Side-chain recognition between a nanobody and a DUF2442 protein

The target was a DUF2442 domain-containing protein from Herbaspirillum. Its site combined aromatic residues (Phe34, Phe39, Trp81), a loop bearing Asp65, and a helix bearing Asp73, Glu74 and Arg77.

Target sequence: MRWEVVELKQCGKYALQVRFRDGMEGSVRFLPSFFRGVFAELQDPAQFSRVRLVDGVVTWPGELDLAPDAMHDEIKRNGQWLLA

Starting nanobody: EVQLVESGGGLVQPGGSLRLSCAASGRILNRYNMAWFRQAPGQEREFVAGINRVARIPLYADSVRGRFTNSRDNSKNTLYLQMNSLRAEDTAVYYCAASTRANFDYGVPPSEFDYWGQGTLVTVSS

This is the structural model for those sequences.
């Protein structure tokens, strides 16, 4: 089963609110320490704000995304996905 | 603890294909960075392919790019390595590994991984 995100909203400098097709909702929050490697450019708020949904996946320009299955599992388990 | 078990290794002709599996304990594939490494006799372990726990961006060693595809199936808690166009130099013991560190950089060393499977032997020979 694919965990499709159907709604996405930025709700802070480094925070997202999402809703999945199955109705589950939650937040994804990014601590500054997370912005390394492939995610380093997202520390720039202008780049972070370019987030969008592409085929049900939270995505930034440059083919960078958040895995929907990991996001769903983390939100289900913890109420949010805290990235550090 | 995390337990990893590789399978699918064997003897194959040059140009052939194999699919390796890494069965993991619990629901760990989306909580850990996962990778395949390999070690030929007398060589150090070298990175083959990785999957970041956060992003779907795959990372491949240059020697396997275009020939190997790394994937995961969270419903089966299993990581796969599809190996096509196999060559004699691909002969090695292949290991599945897991790490809690968030991001891959190019040249990911074995020391960054905390959990390892026992390995599965792949032999490419005519």
């Amino acid at each position: 089963m694919r965990w499709e995100v159907v709604e996405l909203k930025q709700c802070g400098k480094y925070a997202l609110q999402v809703r999945f097709r199955d109705g589950m909702e939650g937040s994804v929050r990014f601590l500054p320490s997370f912005f390394r490697g492939v995610f380093a450019e997202l520390q720039d708020p202008a780049q972070f704000s370019r987030v969008r949904l592409v085929d049900g996946v939270v995505t930034w320009p440059g083919e960078l995304d958040l895995a929907p299955d990991a996001m769903h599992d983390e939100i289900k388990r913890n109420g949010q996905w805290l990235l550090a | 603890e995390v337990q990893l078990v590789e399978s699918g290794g064997g003897l194959v002709q040059p140009g052939g294909s194999l699919r390796l599996s890494c069965a993991a304990s619990g629901r760990i594939l989306n909580r850990y960075n996962m990778a395949w490494f390999r070690q030929a006799p007398g060589q150090e372990r070298e990175f083959v392919a990785g999957i970041n726990r956060v992003a779907r961006i795959p990372l491949y060693a240059d020697s396997v790019r275009g020939r190997f595809t790394n994937s995961r199936d969270n419903s089966k808690n299993t990581l796969y390595l599809q190996m096509n166009s196999l060559r004699a130099e691909d002969t090695a013991v292949y290991y599945c590994a897991a790490s809690t560190r968030a991001n891959f950089d190019y040249g990911v060393p074995p020391s960054e991984f905390d959990y390892w499977g026992q390995g599965t032997l792949v032999t490419v020979s005519s």

Numbering is sequential along each chain, not by an antibody scheme. Substituted residues belong to the binder and their contact partners to the target. All structures and effects on binding were predicted by a model rather than measured.

1. The first mutant combined R27E, N30R and R31Q in CDR1 with I57N in CDR2. Arg27 had no steady partner, Asn30 hydrogen-bonded to the target's Asp69 backbone, Arg31 formed a salt bridge with Asp73, and Ile57 lay against Leu64. Predicted binding was worse than for the starting design. No reliable pose emerged, possibly because polar and nonpolar contacts were disturbed together.

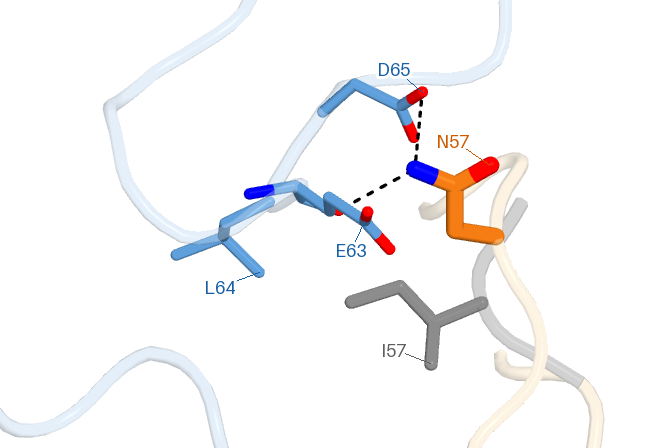
I57N beside target Glu63, Leu64 and Asp65, with the old side chain gray, the new one orange and target residues blue. Each close-up shows one of several predicted models, with close polar atoms joined by dashes; only those that persist from model to model count as bonds in the text.

2. N30D, R31K, A55P and D105E altered the same CDR1 contacts, along with Ala55, which rested on target Phe39, and Asp105, which grazed Gly37. Modeled binding was impaired, and the binder's placement was uncertain. Aspartate near the target's acidic residues, or proline constraining CDR2, might have been responsible.

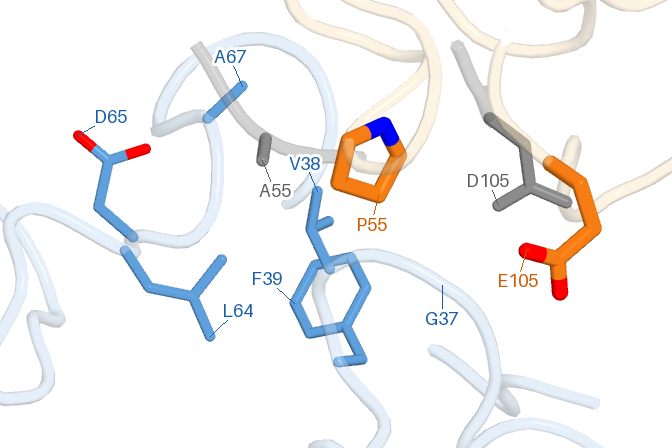
A55P and D105E, overlaid on the earlier pose, with target Gly37, Phe39 and Asp65.

3. R31P, R53A, V54E and A55V came next. Arg53 only brushed the target, whereas Val54 nestled among Phe34, Phe39, Trp81 and Leu83 and shared a backbone hydrogen bond with Ala67. The prediction was a regression from the working design, without a dependable pose. Burying glutamate in that hydrophobic pocket was one plausible cost.

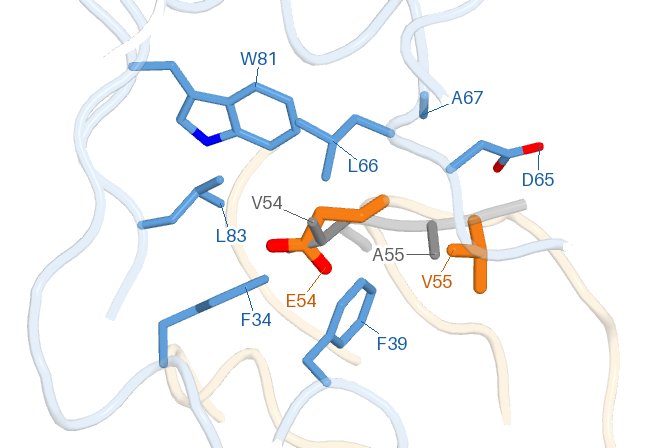
V54E and A55V with target Phe34, Phe39, Trp81 and Leu83.

4. N30A, R53K and V54L removed the amide that bonded to target Asp69, exchanged a peripheral cation and enlarged the pocket residue. The mutant was predicted to interact more weakly than the working design. Its pose was unresolved; the pocket may have demanded a particular shape as well as hydrophobicity.

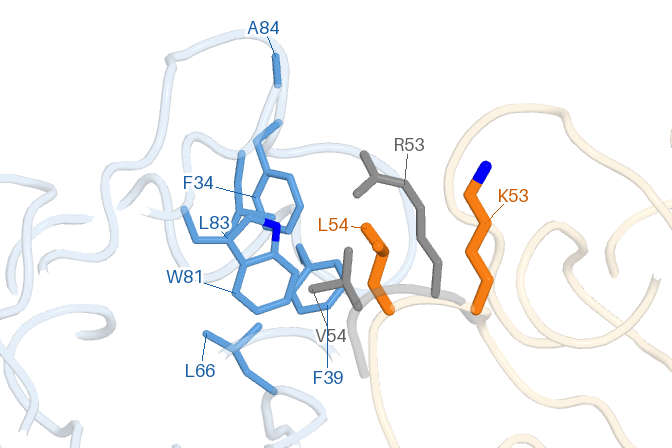
V54L and R53K with target Phe34, Phe39 and Trp81.

5. R27K alone replaced a CDR1 arginine that had no lasting target contact. Predicted binding was essentially unaltered, and the substitution was not kept. Lysine found no partner either, consistent with a position outside the interface.

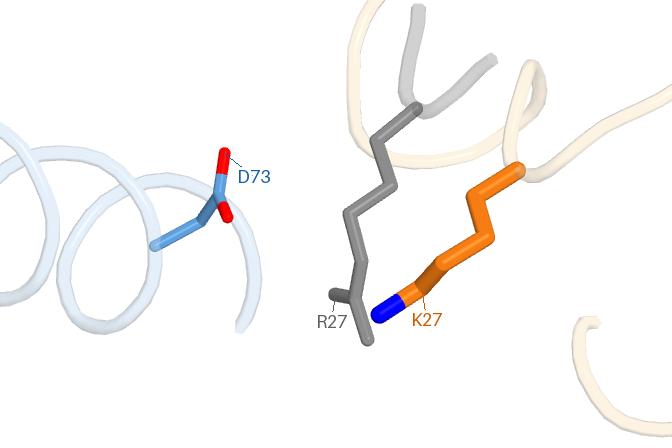
R27K with target Asp73.

6. R31L, V54I, R56Y and N103V changed the Asp73 partner, the pocket valine, Arg56, which paired with target Asp65, and Asn103, which bonded to the Phe34 backbone. The modeled complex was destabilized and had no well-defined geometry. Losing both salt bridges and a hydrogen bond at once may have been too costly.

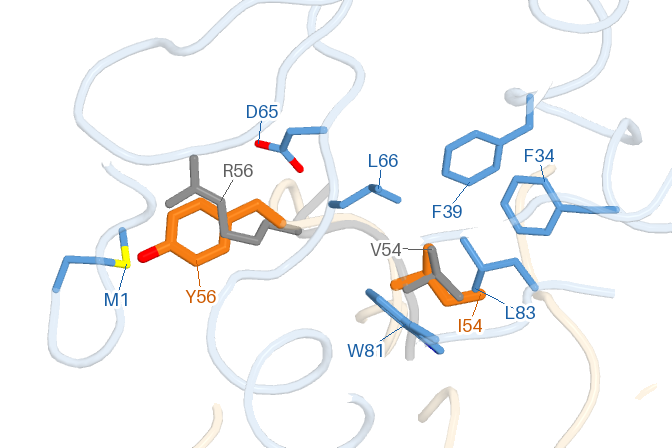
V54I and R56Y with target Phe34, Phe39, Asp65 and Trp81.

7. N30R and D105P replaced the asparagine against target Asp69, Ala70 and Asp73 and the aspartate near Gly37. The mutant fared worse than the working design in prediction, with no trustworthy pose. Despite its complementary charge, arginine may have been too bulky, or proline may have distorted CDR3.

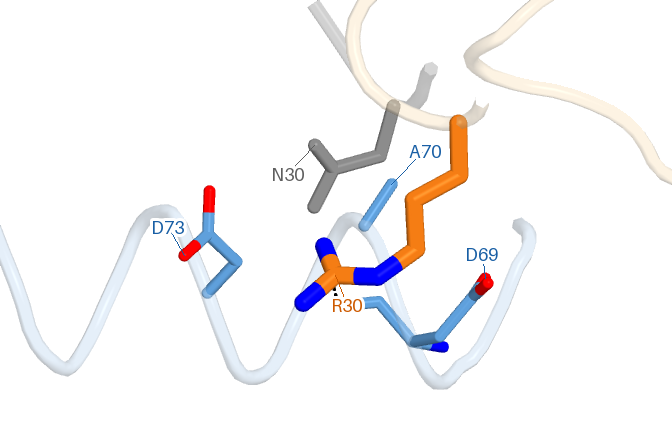
N30R with target Asp69, Ala70 and Asp73.

8. N33D, R53Y and G107E involved two residues without steady contacts and Arg53, which skimmed target Ala70 and Trp81. Computed binding was preserved, and the working design stayed unchanged. Tyr53 packed against Ala70 and hydrogen-bonded to Glu74, while neither new carboxylate engaged the target. The contacts did not explain the lack of gain.

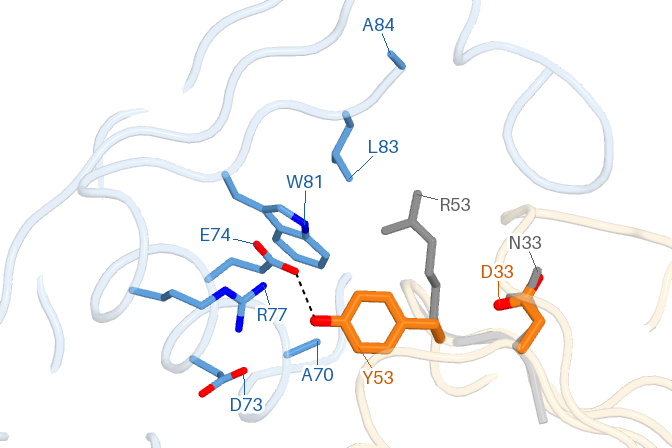
R53Y and N33D with target Ala70, Glu74 and Trp81.

9. I57F alone placed an aromatic ring where isoleucine had met target Leu64. The result was a predicted step back from the working design. The binder lacked a convincing pose, suggesting that this surface suited a branched aliphatic chain better than a large, flat ring.

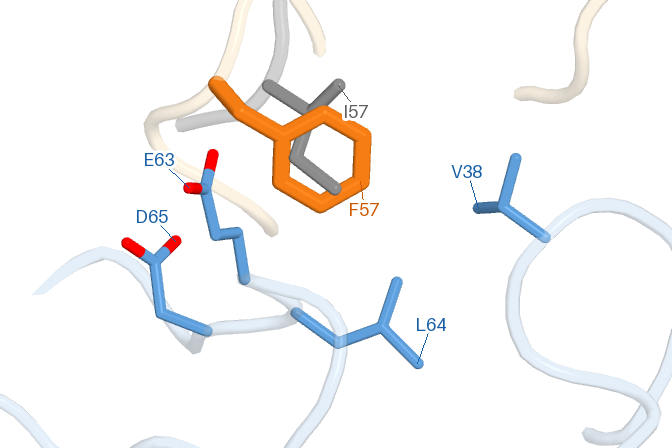
I57F with target Val38, Glu63, Leu64 and Asp65.

10. R27N, V54M and N103Y changed the noncontacting Arg27, the pocket valine, and the asparagine against target Phe34 and Arg36. The expected interaction was weaker than that of the working design, and no pose was secure. Either larger side chain could have crowded the region around Phe34.

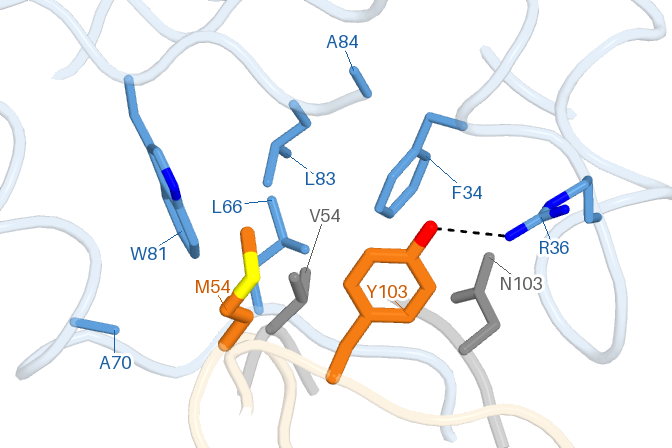
V54M and N103Y with target Phe34, Arg36 and Trp81.

11. A55S added a hydroxyl to the alanine resting on target Phe39. Predicted binding was enhanced, and this mutant became the working design. Ser55 kept the Phe39 contact and hydrogen-bonded to both the side chain and backbone of Asp65, while binder Asn103 gained packing against Phe34 and Phe39. Serine apparently supplied a donor while remaining small enough to fit.

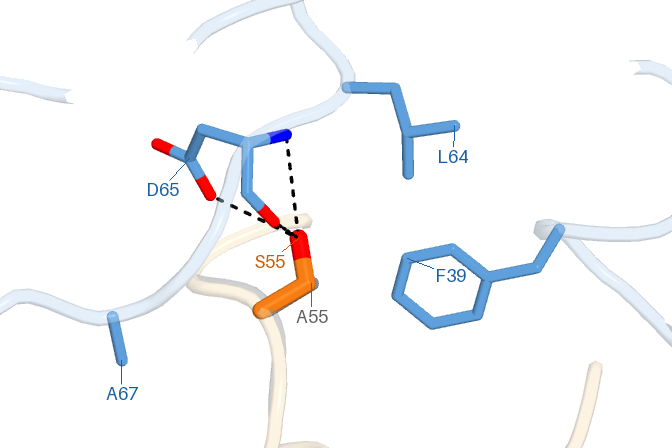
A55S with target Phe39, Leu64, Asp65 and Ala67.

12. R53V, S55G and R56Y replaced Arg53, now salt-bridged to target Glu74, and both residues bonded to Asp65. The modeled complex was greatly destabilized, with no credible pose. Removing all three polar side chains probably left these carboxylates poorly partnered.

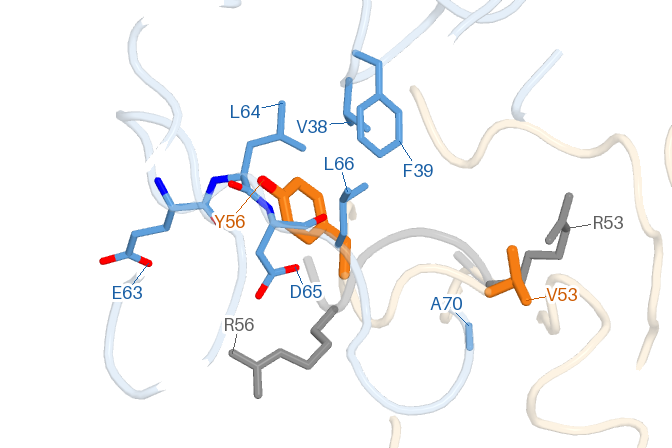
R56Y and R53V, overlaid on the earlier pose, with target Phe39, Asp65 and Ala70.

13. N52L and R56I changed Asn52, lightly touching target Val38 and Phe39, and Arg56, which lay on Val57 and Ala67 besides pairing with Asp65. Predicted binding was better, and both substitutions were kept. Leu52 remained marginal. Ile56 retained the Val57 and Ala67 packing and the backbone hydrogen bond to Asp65, so the salt bridge appeared dispensable. Binder Ile57 gained contact with Asp65, although Val54 lost Leu83, and Ser55 lost Phe39 and its bond to the Asp65 backbone. The contacts gave no clear reason for the gain.

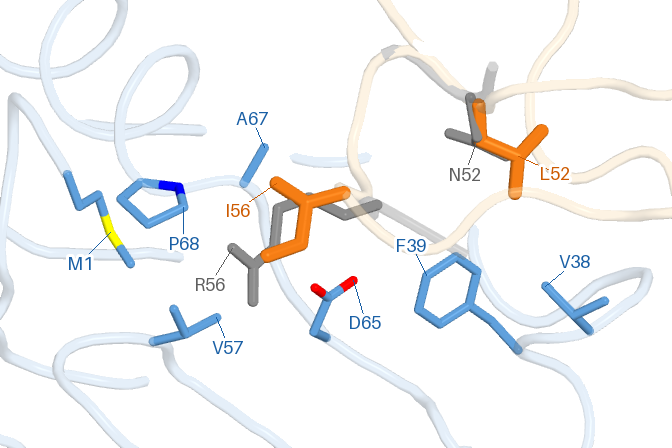
R56I and N52L with target Val38, Phe39, Val57, Asp65 and Ala67.

14. V54R, S55Y and I57F enlarged the pocket valine, the serine bonded to target Asp65, and the isoleucine lying along Glu63 to Asp65. Modeled binding was severely impaired, leaving the pose undetermined. I57F had already been unfavorable alone, and a charge in the pocket with a ring beside it probably added to the penalty.

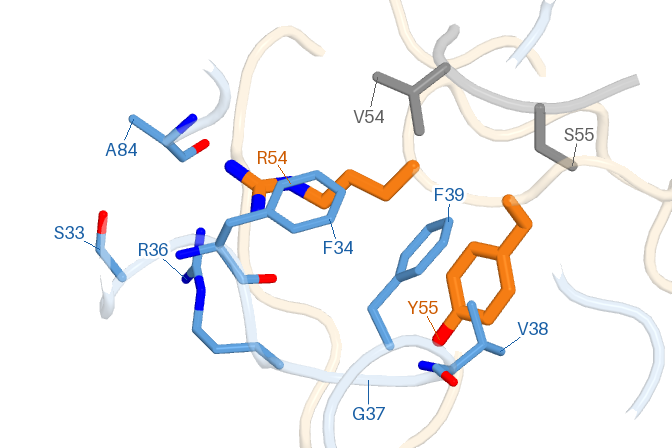
V54R and S55Y, overlaid on the earlier pose, with target Phe34, Val38 and Phe39.

15. L29F, A102Q and F104L altered two residues lacking steady contacts and Ala102, which grazed target Arg36 and Ala84. The mutant was a predicted improvement and became the working design. Gln102 hydrogen-bonded to Trp81 and the Leu82 backbone and packed against Leu83. Phe29 made no steady contact, and Leu104 only slight ones. Target Arg36 gained hydrogen bonds with Asn103 and a salt bridge with Asp105. A more closely engaged CDR3 was the likely cause, though no substitution was isolated.

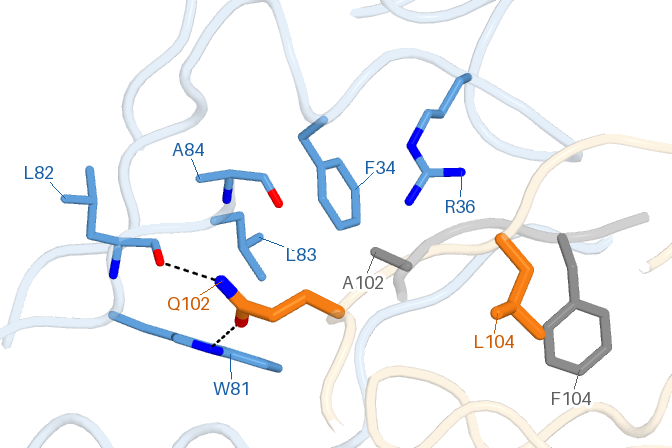
A102Q and F104L with target Arg36, Trp81, Leu82 and Leu83.

16. N30S, N33S, R53Y and Y106K followed. Asn30 now merely brushed target Asp73, and Asn33 had no steady partner. Arg53 paired with Glu74 but lay near Arg77, while Tyr106 covered Gly37 and Val38 and bonded to the Gly37 backbone. The predicted interaction was stronger than that of the working design, and all four were kept. Tyr53 packed against Ala70, Glu74 and Trp81 and hydrogen-bonded to Glu74. The serines made no steady contact, and Lys106 made little. Binder Arg31 regained its Asp73 salt bridge and Val54 its Phe34 contact, while Gln102 lost Leu83 and Glu112 lost a salt bridge to Arg36. Relieving repulsion from Arg77 may have helped, but R53Y had brought no net gain in mutant 8, so the credit remained uncertain.

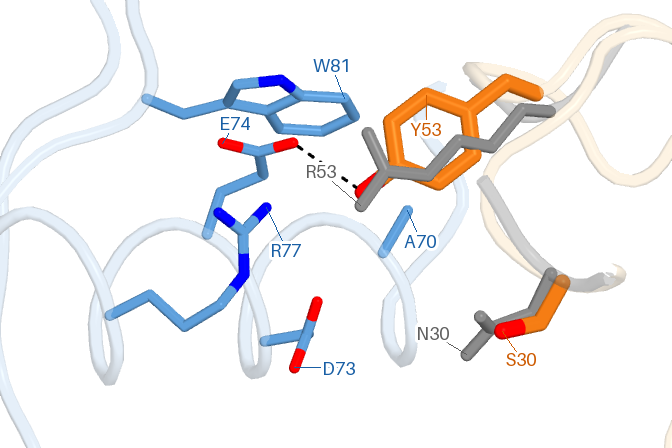
R53Y and N30S with target Ala70, Asp73, Glu74, Arg77 and Trp81.

Mutant 16 was the best design overall, with a confidently modeled interface and far better predicted binding than the starting nanobody.

Final sequence: EVQLVESGGGLVQPGGSLRLSCAASGRIFSRYSMAWFRQAPGQEREFVAGILYVSIIPLYADSVRGRFTNSRDNSKNTLYLQMNSLRAEDTAVYYCAASTRQNLDKGVPPSEFDYWGQGTLVTVSS

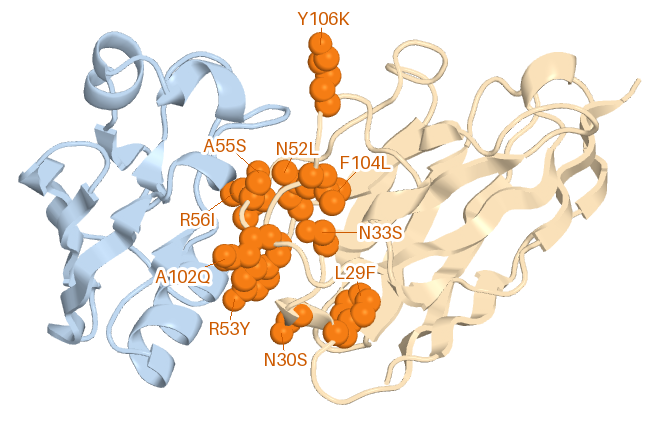
The final complex, with the target pale blue, the binder pale orange and side chains differing from the start as orange spheres.

The predictions favored a compact hydrophobic CDR2 with well-placed polar groups: Val54 in the target's Phe34, Phe39 and Trp81 pocket, a small donor at 55 for Asp65, and isoleucines at 56 and 57. Around this core, the favored design offered Arg31 to target Asp73, Tyr53 to Glu74 and Trp81, amides at 102 and 103 to Trp81 and nearby backbone groups, and Asp105 to Arg36.

They disfavored phenylalanine at binder position 57. Every mutant replacing Val54, Arg31 or Asn103, or placing tyrosine at 56, also had poorer predicted binding, although always alongside other substitutions. Only the benefit of Ser55 and the cost of Phe57 were shown in isolation.